The target is a STAS/SEC14 domain-containing protein from Polyangium: MRVGGHDIDVETPDLLILRIRREIFPADAEAFGAAMKAQTRGGTAFILSLIEGEIAMSATSRKAFIEAMRGIPRLVNAVVGASFGSRVLAQLVATAARVLARTGFDLAFFDDEPSARAWLRAQGCVACGAPSGPDRSSGLS

The starting binder is a nanobody of 114 residues: QVQLVESGGGLVQAGGSLRLSCAASGSILSDNPAGWYRQAPGKQRELVAAILDDGKAYYADSVKGRFTLSRDNAKNTVYLQMNSLKPEDTAVYYCNVLYGGLYWGQGTQVTVSS

The predicted pose of the binder on its target:
């Protein structure tokens, strides 16, 4: 699903995938928060964020994001492809969400998607580490 | 056009104090996260202290109790008061502001000798 310049996808049962391109406007931040709430399982939302280029968020966008985070007990966000500046931005926003929205926000950065998925699986993400698909166990009992 | 100018670095003996200043072009510090990062030779740039969207200062554990971050909105300046300096505080110190994107100063050297 396209949201502004970004994409939101779901890998069943519990993984949200964000492809983030450049600036996150207030409407984008609201959509990301709504998607994160929809993917909460057992109080935790698992997020794989794929960064393309330098990300940016105005004060209005940061406020919208923090407000959208309210009511999510825990977020586990693995970030792939962030430049140093984008990592700093993400850390500042995550800290604000922890303080202002009282969200348990776990954030980690990776150079590649397999490493990010392995970390998410270690945190409890069921979808991470194997693709969703037809019955993969058929004929193996 | 965003400009950040650091000043106040220098050479100081262990146990001494320095005050770093970061003057911003325009009134961009009052509503936006701003703070200080540092980079020692051969290491990654790390957070020292920042004022976040809640208006409160947050500190790395390694500097908590020794460093104090403050902001003067009238002067459009962020300050880092560094007390009880240790040789491991030796680094280039960079101020930053999150104003849409992230902007950095050019850095100021702090050297703490024993």

The target's site combines a largely hydrophobic helical surface, running from F84 to L100, with a loop around M57 and the positively charged R62. The nanobody meets it with all three CDR loops and part of its framework. Residues are numbered sequentially along each chain, not by an antibody scheme. All structures and binding outcomes here are computed rather than measured. Each mutant is built on and compared with the current lead, initially the starting design.

How does D53→Q, in CDR2, affect the binder's recognition of the target?

Prediction: Recognition suffers. The binder's D53 rests against the target's R62 and forms a salt bridge with it. Neutral glutamine only grazes the target's L92, and the nanobody sits differently, suggesting that the charge pair helps orient it.

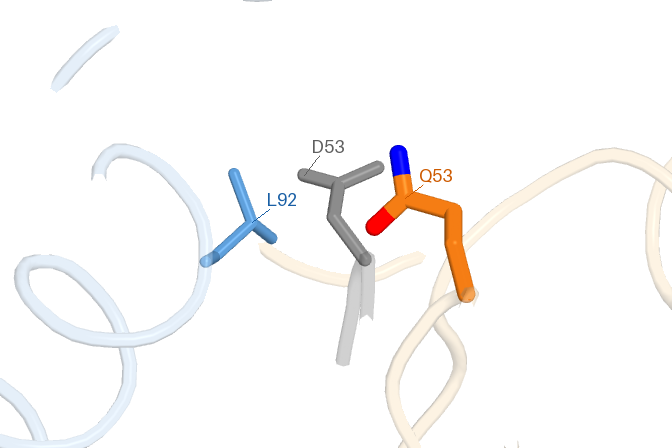
D53→Q near the target's L92, with the old binder laid onto the new pose, the old side chain gray, the new one orange and target residues blue. The close-ups each come from a single predicted structure, whose polar contacts are dashed; the text follows the consensus of the predictions, so the two can differ.

Is the CDR3 mutant G100→D predicted to bind more strongly?

Prediction: No, it is expected to bind far more weakly. The binder's G100 makes a backbone-to-backbone hydrogen bond with the target's M57. With aspartate, no reliable binding arrangement emerges. A charged side chain may be hard to accommodate where two backbones come so close.

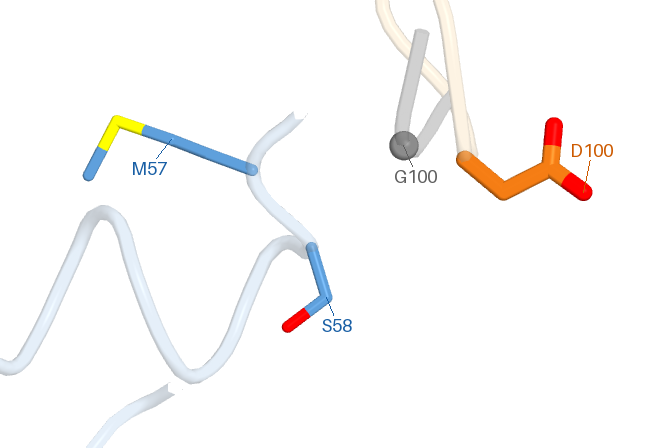
G100→D beside the target's M57 and S58.

Is the mutant combining D53→I and G100→Y worse at binding than the current lead?

Prediction: Yes, its computed binding is far worse. Isoleucine cannot form the salt bridge to the target's R62, and tyrosine adds a large ring where glycine bonds to the target's M57. The nanobody cannot be placed with confidence, and either mutation or both could be responsible.

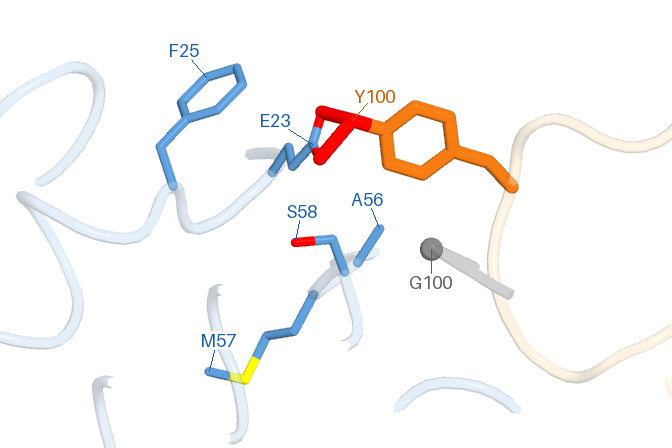
G100→Y with the target's E23, F25, A56, M57 and S58.

What does A57→T, in CDR2, do to recognition?

Prediction: Recognition suffers greatly. Neither alanine nor threonine touches the target steadily here. Elsewhere, the binder's L52 gains contact with the target's V99, and its Y58 with the target's T95. These contacts do not explain the decline.

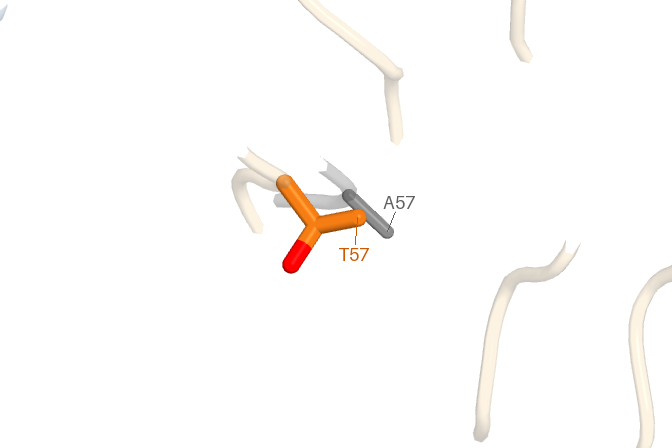
A57→T, with no target residue close enough to be drawn.

Do A50→L and Y58→W together strengthen predicted binding?

Prediction: No, they appear to weaken it sharply. In the current lead's CDR2, A50 just brushes the target's L92, while Y58 lies against the target's V99. Both mutations add bulk, and the mutant has no dependable placement. Crowding is plausible, though the two effects cannot be separated.

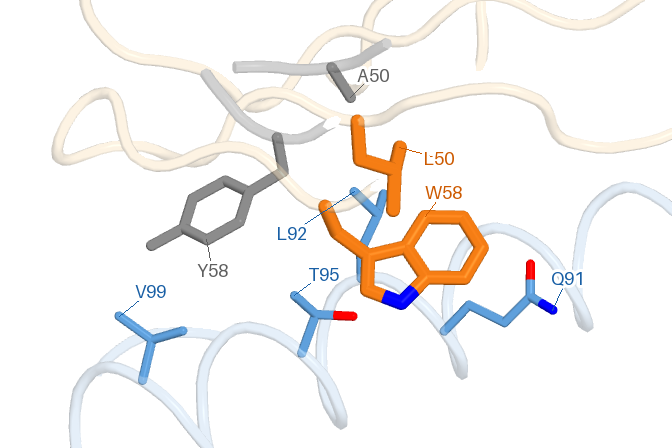
A50→L and Y58→W with the target's Q91, L92, T95 and V99.

Is the CDR3 mutant L98→P a poorer binder than the current lead?

Prediction: Yes, it is modelled as much poorer. The binder's L98 nestles against the target's R62, L89 and L92, linking two parts of the site. With proline, the complex becomes uncertain. Proline has less reach and restricts the backbone, and either could spoil this fit.

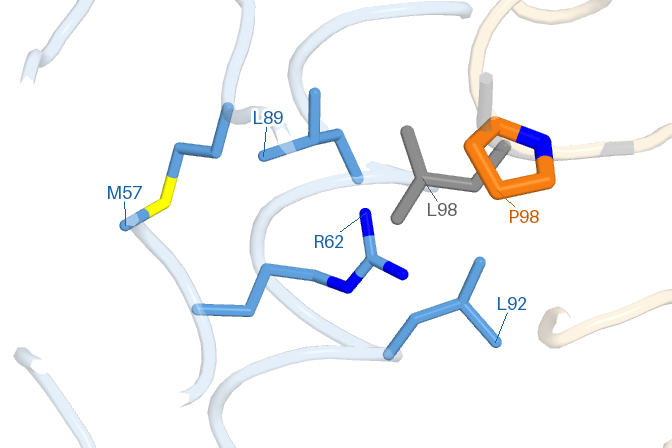
L98→P laid onto the earlier design's pose, with the target's M57, R62, L89 and L92.

How does recognition respond to L52→N, in CDR2?

Prediction: It deteriorates badly. The binder's L52 leans on the target's T95, whereas the asparagine mutant finds no convincing position on the target. A polar amide probably suits this mostly nonpolar surface less well.

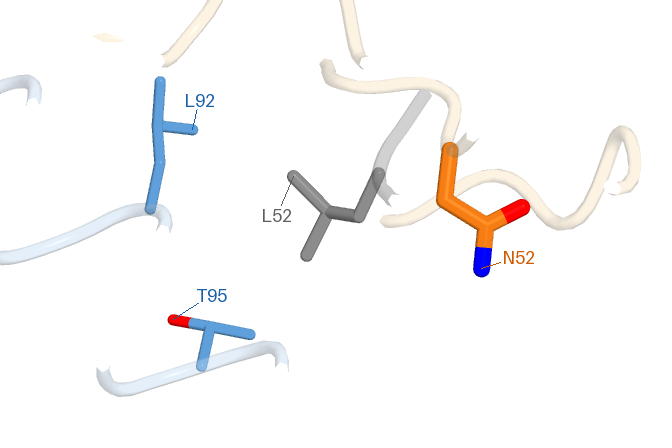
L52→N laid onto the earlier design's pose, with the target's L92 and T95.

Should we expect the G100→S mutant to bind more strongly?

Prediction: No, its computed binding is weaker. Serine keeps the backbone hydrogen bond to the target's M57, and the binder's L102 even gains contact with the target's L89, so lost contacts are not the explanation. Since aspartate also fares poorly, the position may need glycine's small size or backbone freedom.

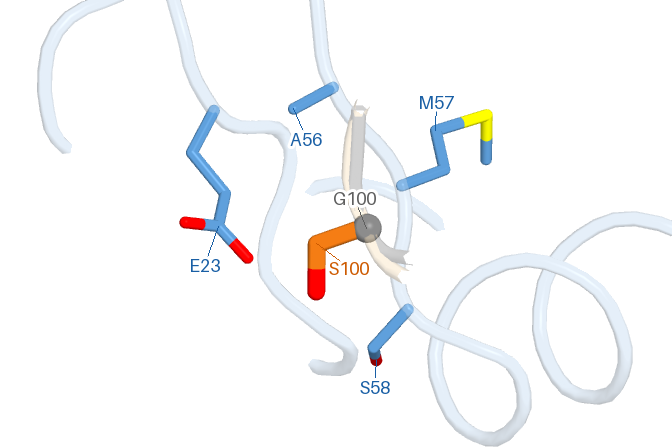
G100→S with the target's E23, A56, M57 and S58.

Is a mutant carrying D53→E and L102→I worse at binding than the current lead?

Prediction: Yes, it is expected to be worse. Glutamate preserves the salt bridge to the target's R62 and also reaches its I66 and L100. In CDR3, isoleucine touches the target's V88 and L89, where leucine touches G85 and V88. This pair alone cannot tell us which mutation carries the cost.

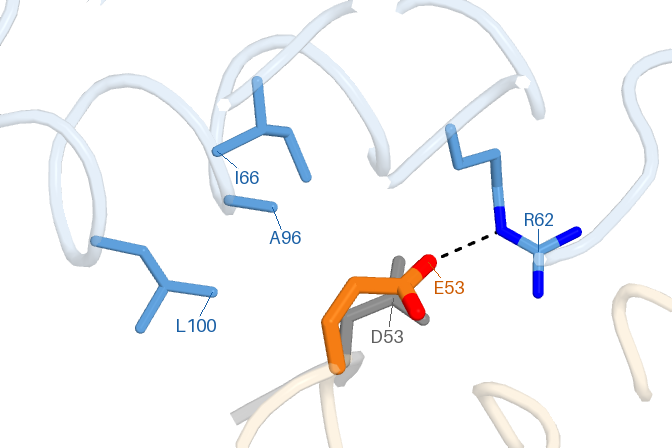
D53→E with the target's R62, I66, A96 and L100.

What is the effect on recognition of L102→I alone?

Prediction: Recognition improves, and this mutant becomes the current lead. Isoleucine retains the contacts with the target's G85 and V88 and adds L89. It branches nearer the backbone than leucine, which may fit this hydrophobic helix better.

This also points to D53→E as the liability in the previous pair. A salt bridge is apparently not sufficient, perhaps because the longer glutamate brings its charge close to nonpolar residues.

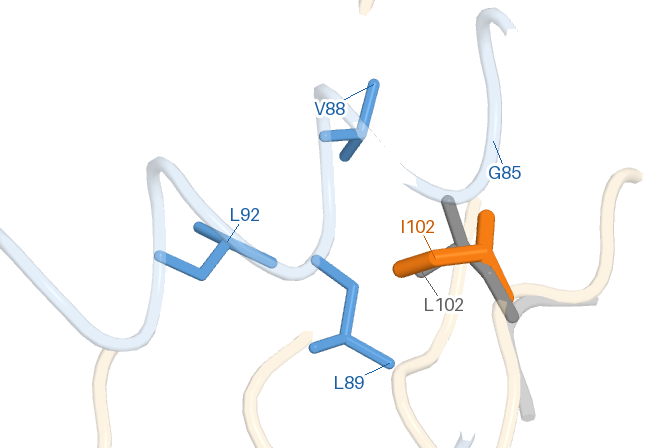
L102→I with the target's G85, V88, L89 and L92.

Is the L98→D mutant predicted to bind more tightly?

Prediction: No, it appears to bind far more weakly. Leucine's contacts with the target's R62, L89 and L92 give way to a complex with no trustworthy arrangement. Despite the nearby arginine, burying a carboxylate against two leucines is probably too costly.

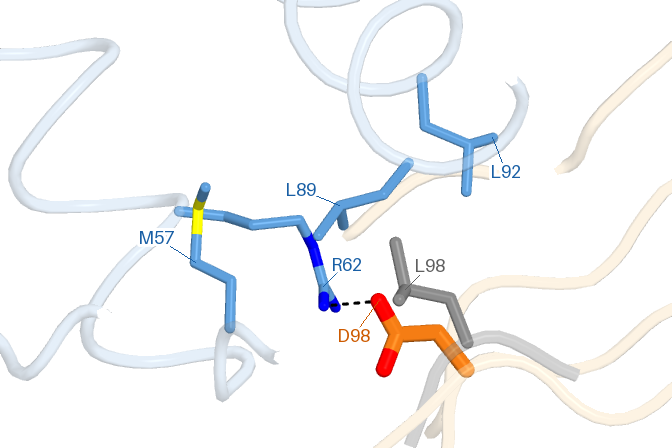
L98→D with the target's M57, R62, L89 and L92.

Does combining L98→W with the reversal I102→L give a worse binder than the current lead?

Prediction: Yes, modelled binding is far worse. Tryptophan keeps leucine's target partners and adds M57 and V93, but the nanobody shifts, and its residue 102 loses the target's G85. The reversal gives up an earlier gain, and the large ring may displace the binder, although its own effect is not isolated.

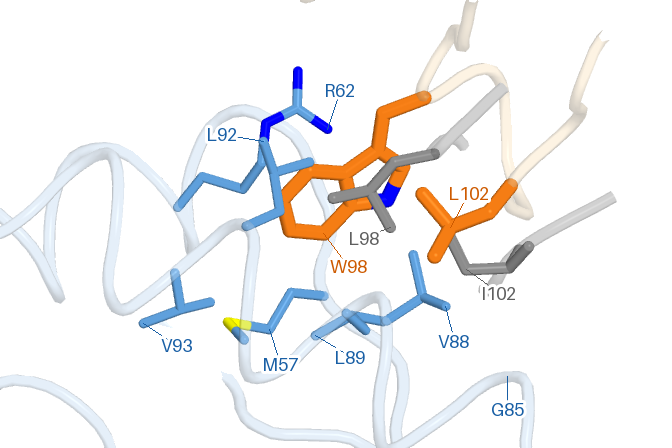
L98→W and I102→L with the target's M57, R62, G85, V88, L89, L92 and V93.

How well does the binder recognise the target after L98→M?

Prediction: Recognition declines. Methionine still meets the target's R62, L89 and L92, and extends to V93. An added contact is therefore no guarantee of improvement. Leucine's compact, branched shape may fit better than a longer, more flexible chain.

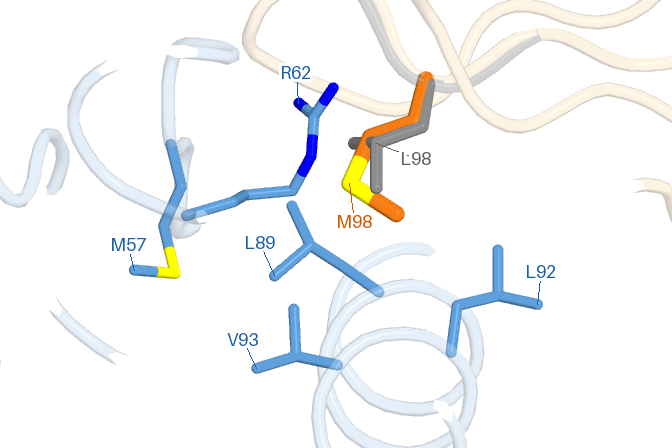
L98→M with the target's M57, R62, L89, L92 and V93.

Is the mutant with L52→M and G101→F predicted to bind more strongly?

Prediction: Yes, it appears to bind more strongly, and both mutations join I102 in the current lead. Methionine keeps the contact with the target's T95 and adds L92, which the binder's P33 now touches too. In CDR3, G101 only skims the target's I55, A56 and L89, whereas phenylalanine lies against E54, I55 and A56 in the target's loop. Both mutations plausibly bury more nonpolar surface, but neither can be credited alone.

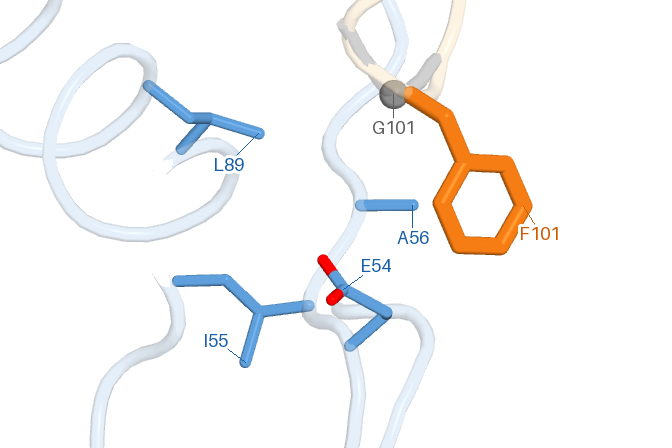
G101→F with the target's E54, I55, A56 and L89.

Is the mutant with Y58→F and L98→V worse at binding than the current lead?

Prediction: Yes, its computed binding is much worse. Without its hydroxyl, the binder's residue 58 touches the target's T95 instead of V99. The shorter valine keeps only the target's L89, losing R62 and L92. Elsewhere, the binder's M52 gains the target's A96, but P33 loses the target's L92, and D54 the target's V99 and L100. Valine may underfill the centre of the interface, though either mutation could contribute.

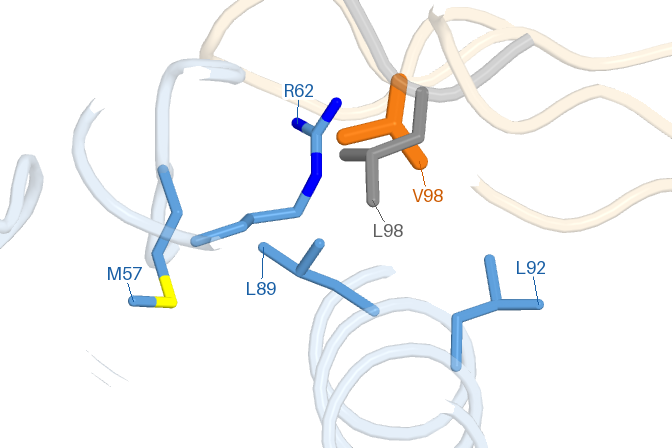
L98→V with the target's M57, R62, L89 and L92.

The best design overall carries L52→M, G101→F and L102→I. It is predicted to bind far better than the starting nanobody, with a confidently modelled interface.

Its sequence is: QVQLVESGGGLVQAGGSLRLSCAASGSILSDNPAGWYRQAPGKQRELVAAIMDDGKAYYADSVKGRFTLSRDNAKNTVYLQMNSLKPEDTAVYYCNVLYGFIYWGQGTQVTVSS

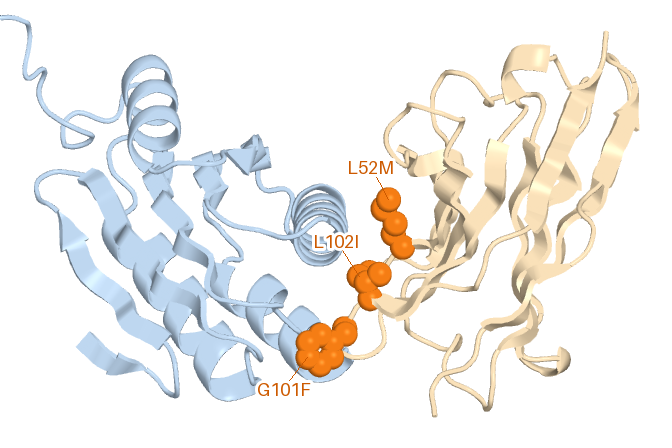
The whole final complex, with the target pale blue, the binder pale orange and the side chains changed by L52→M, G101→F and L102→I as orange spheres.

What, then, does this target want from a binder? Along its helical surface, the predictions favor hydrophobic side chains of the appropriate shape: leucine at binder position 98 against the target's R62, L89 and L92, isoleucine at 102 against G85, V88 and L89, and methionine or leucine at 52 against T95. The binder's Y37, R45 and W104 together cover the target's F84 and V88, while its D54 and Y58 cover the patch at V99 and L100.

At the target's R62, the predictions favor a short acidic partner, the binder's D53, supported by a hydrogen bond from N32 and packing from P33. At the target's loop, they favor glycine at binder position 100 for the backbone bond to M57 and, at least alongside M52, phenylalanine at 101.

They argue against neutralising or lengthening the binder's D53, giving G100 a side chain, putting a polar amide at 52, enlarging 50 and 58 together, or altering the size, shape or charge of L98. They also favor alanine over threonine at binder position 57, even though it makes no steady contact with the target.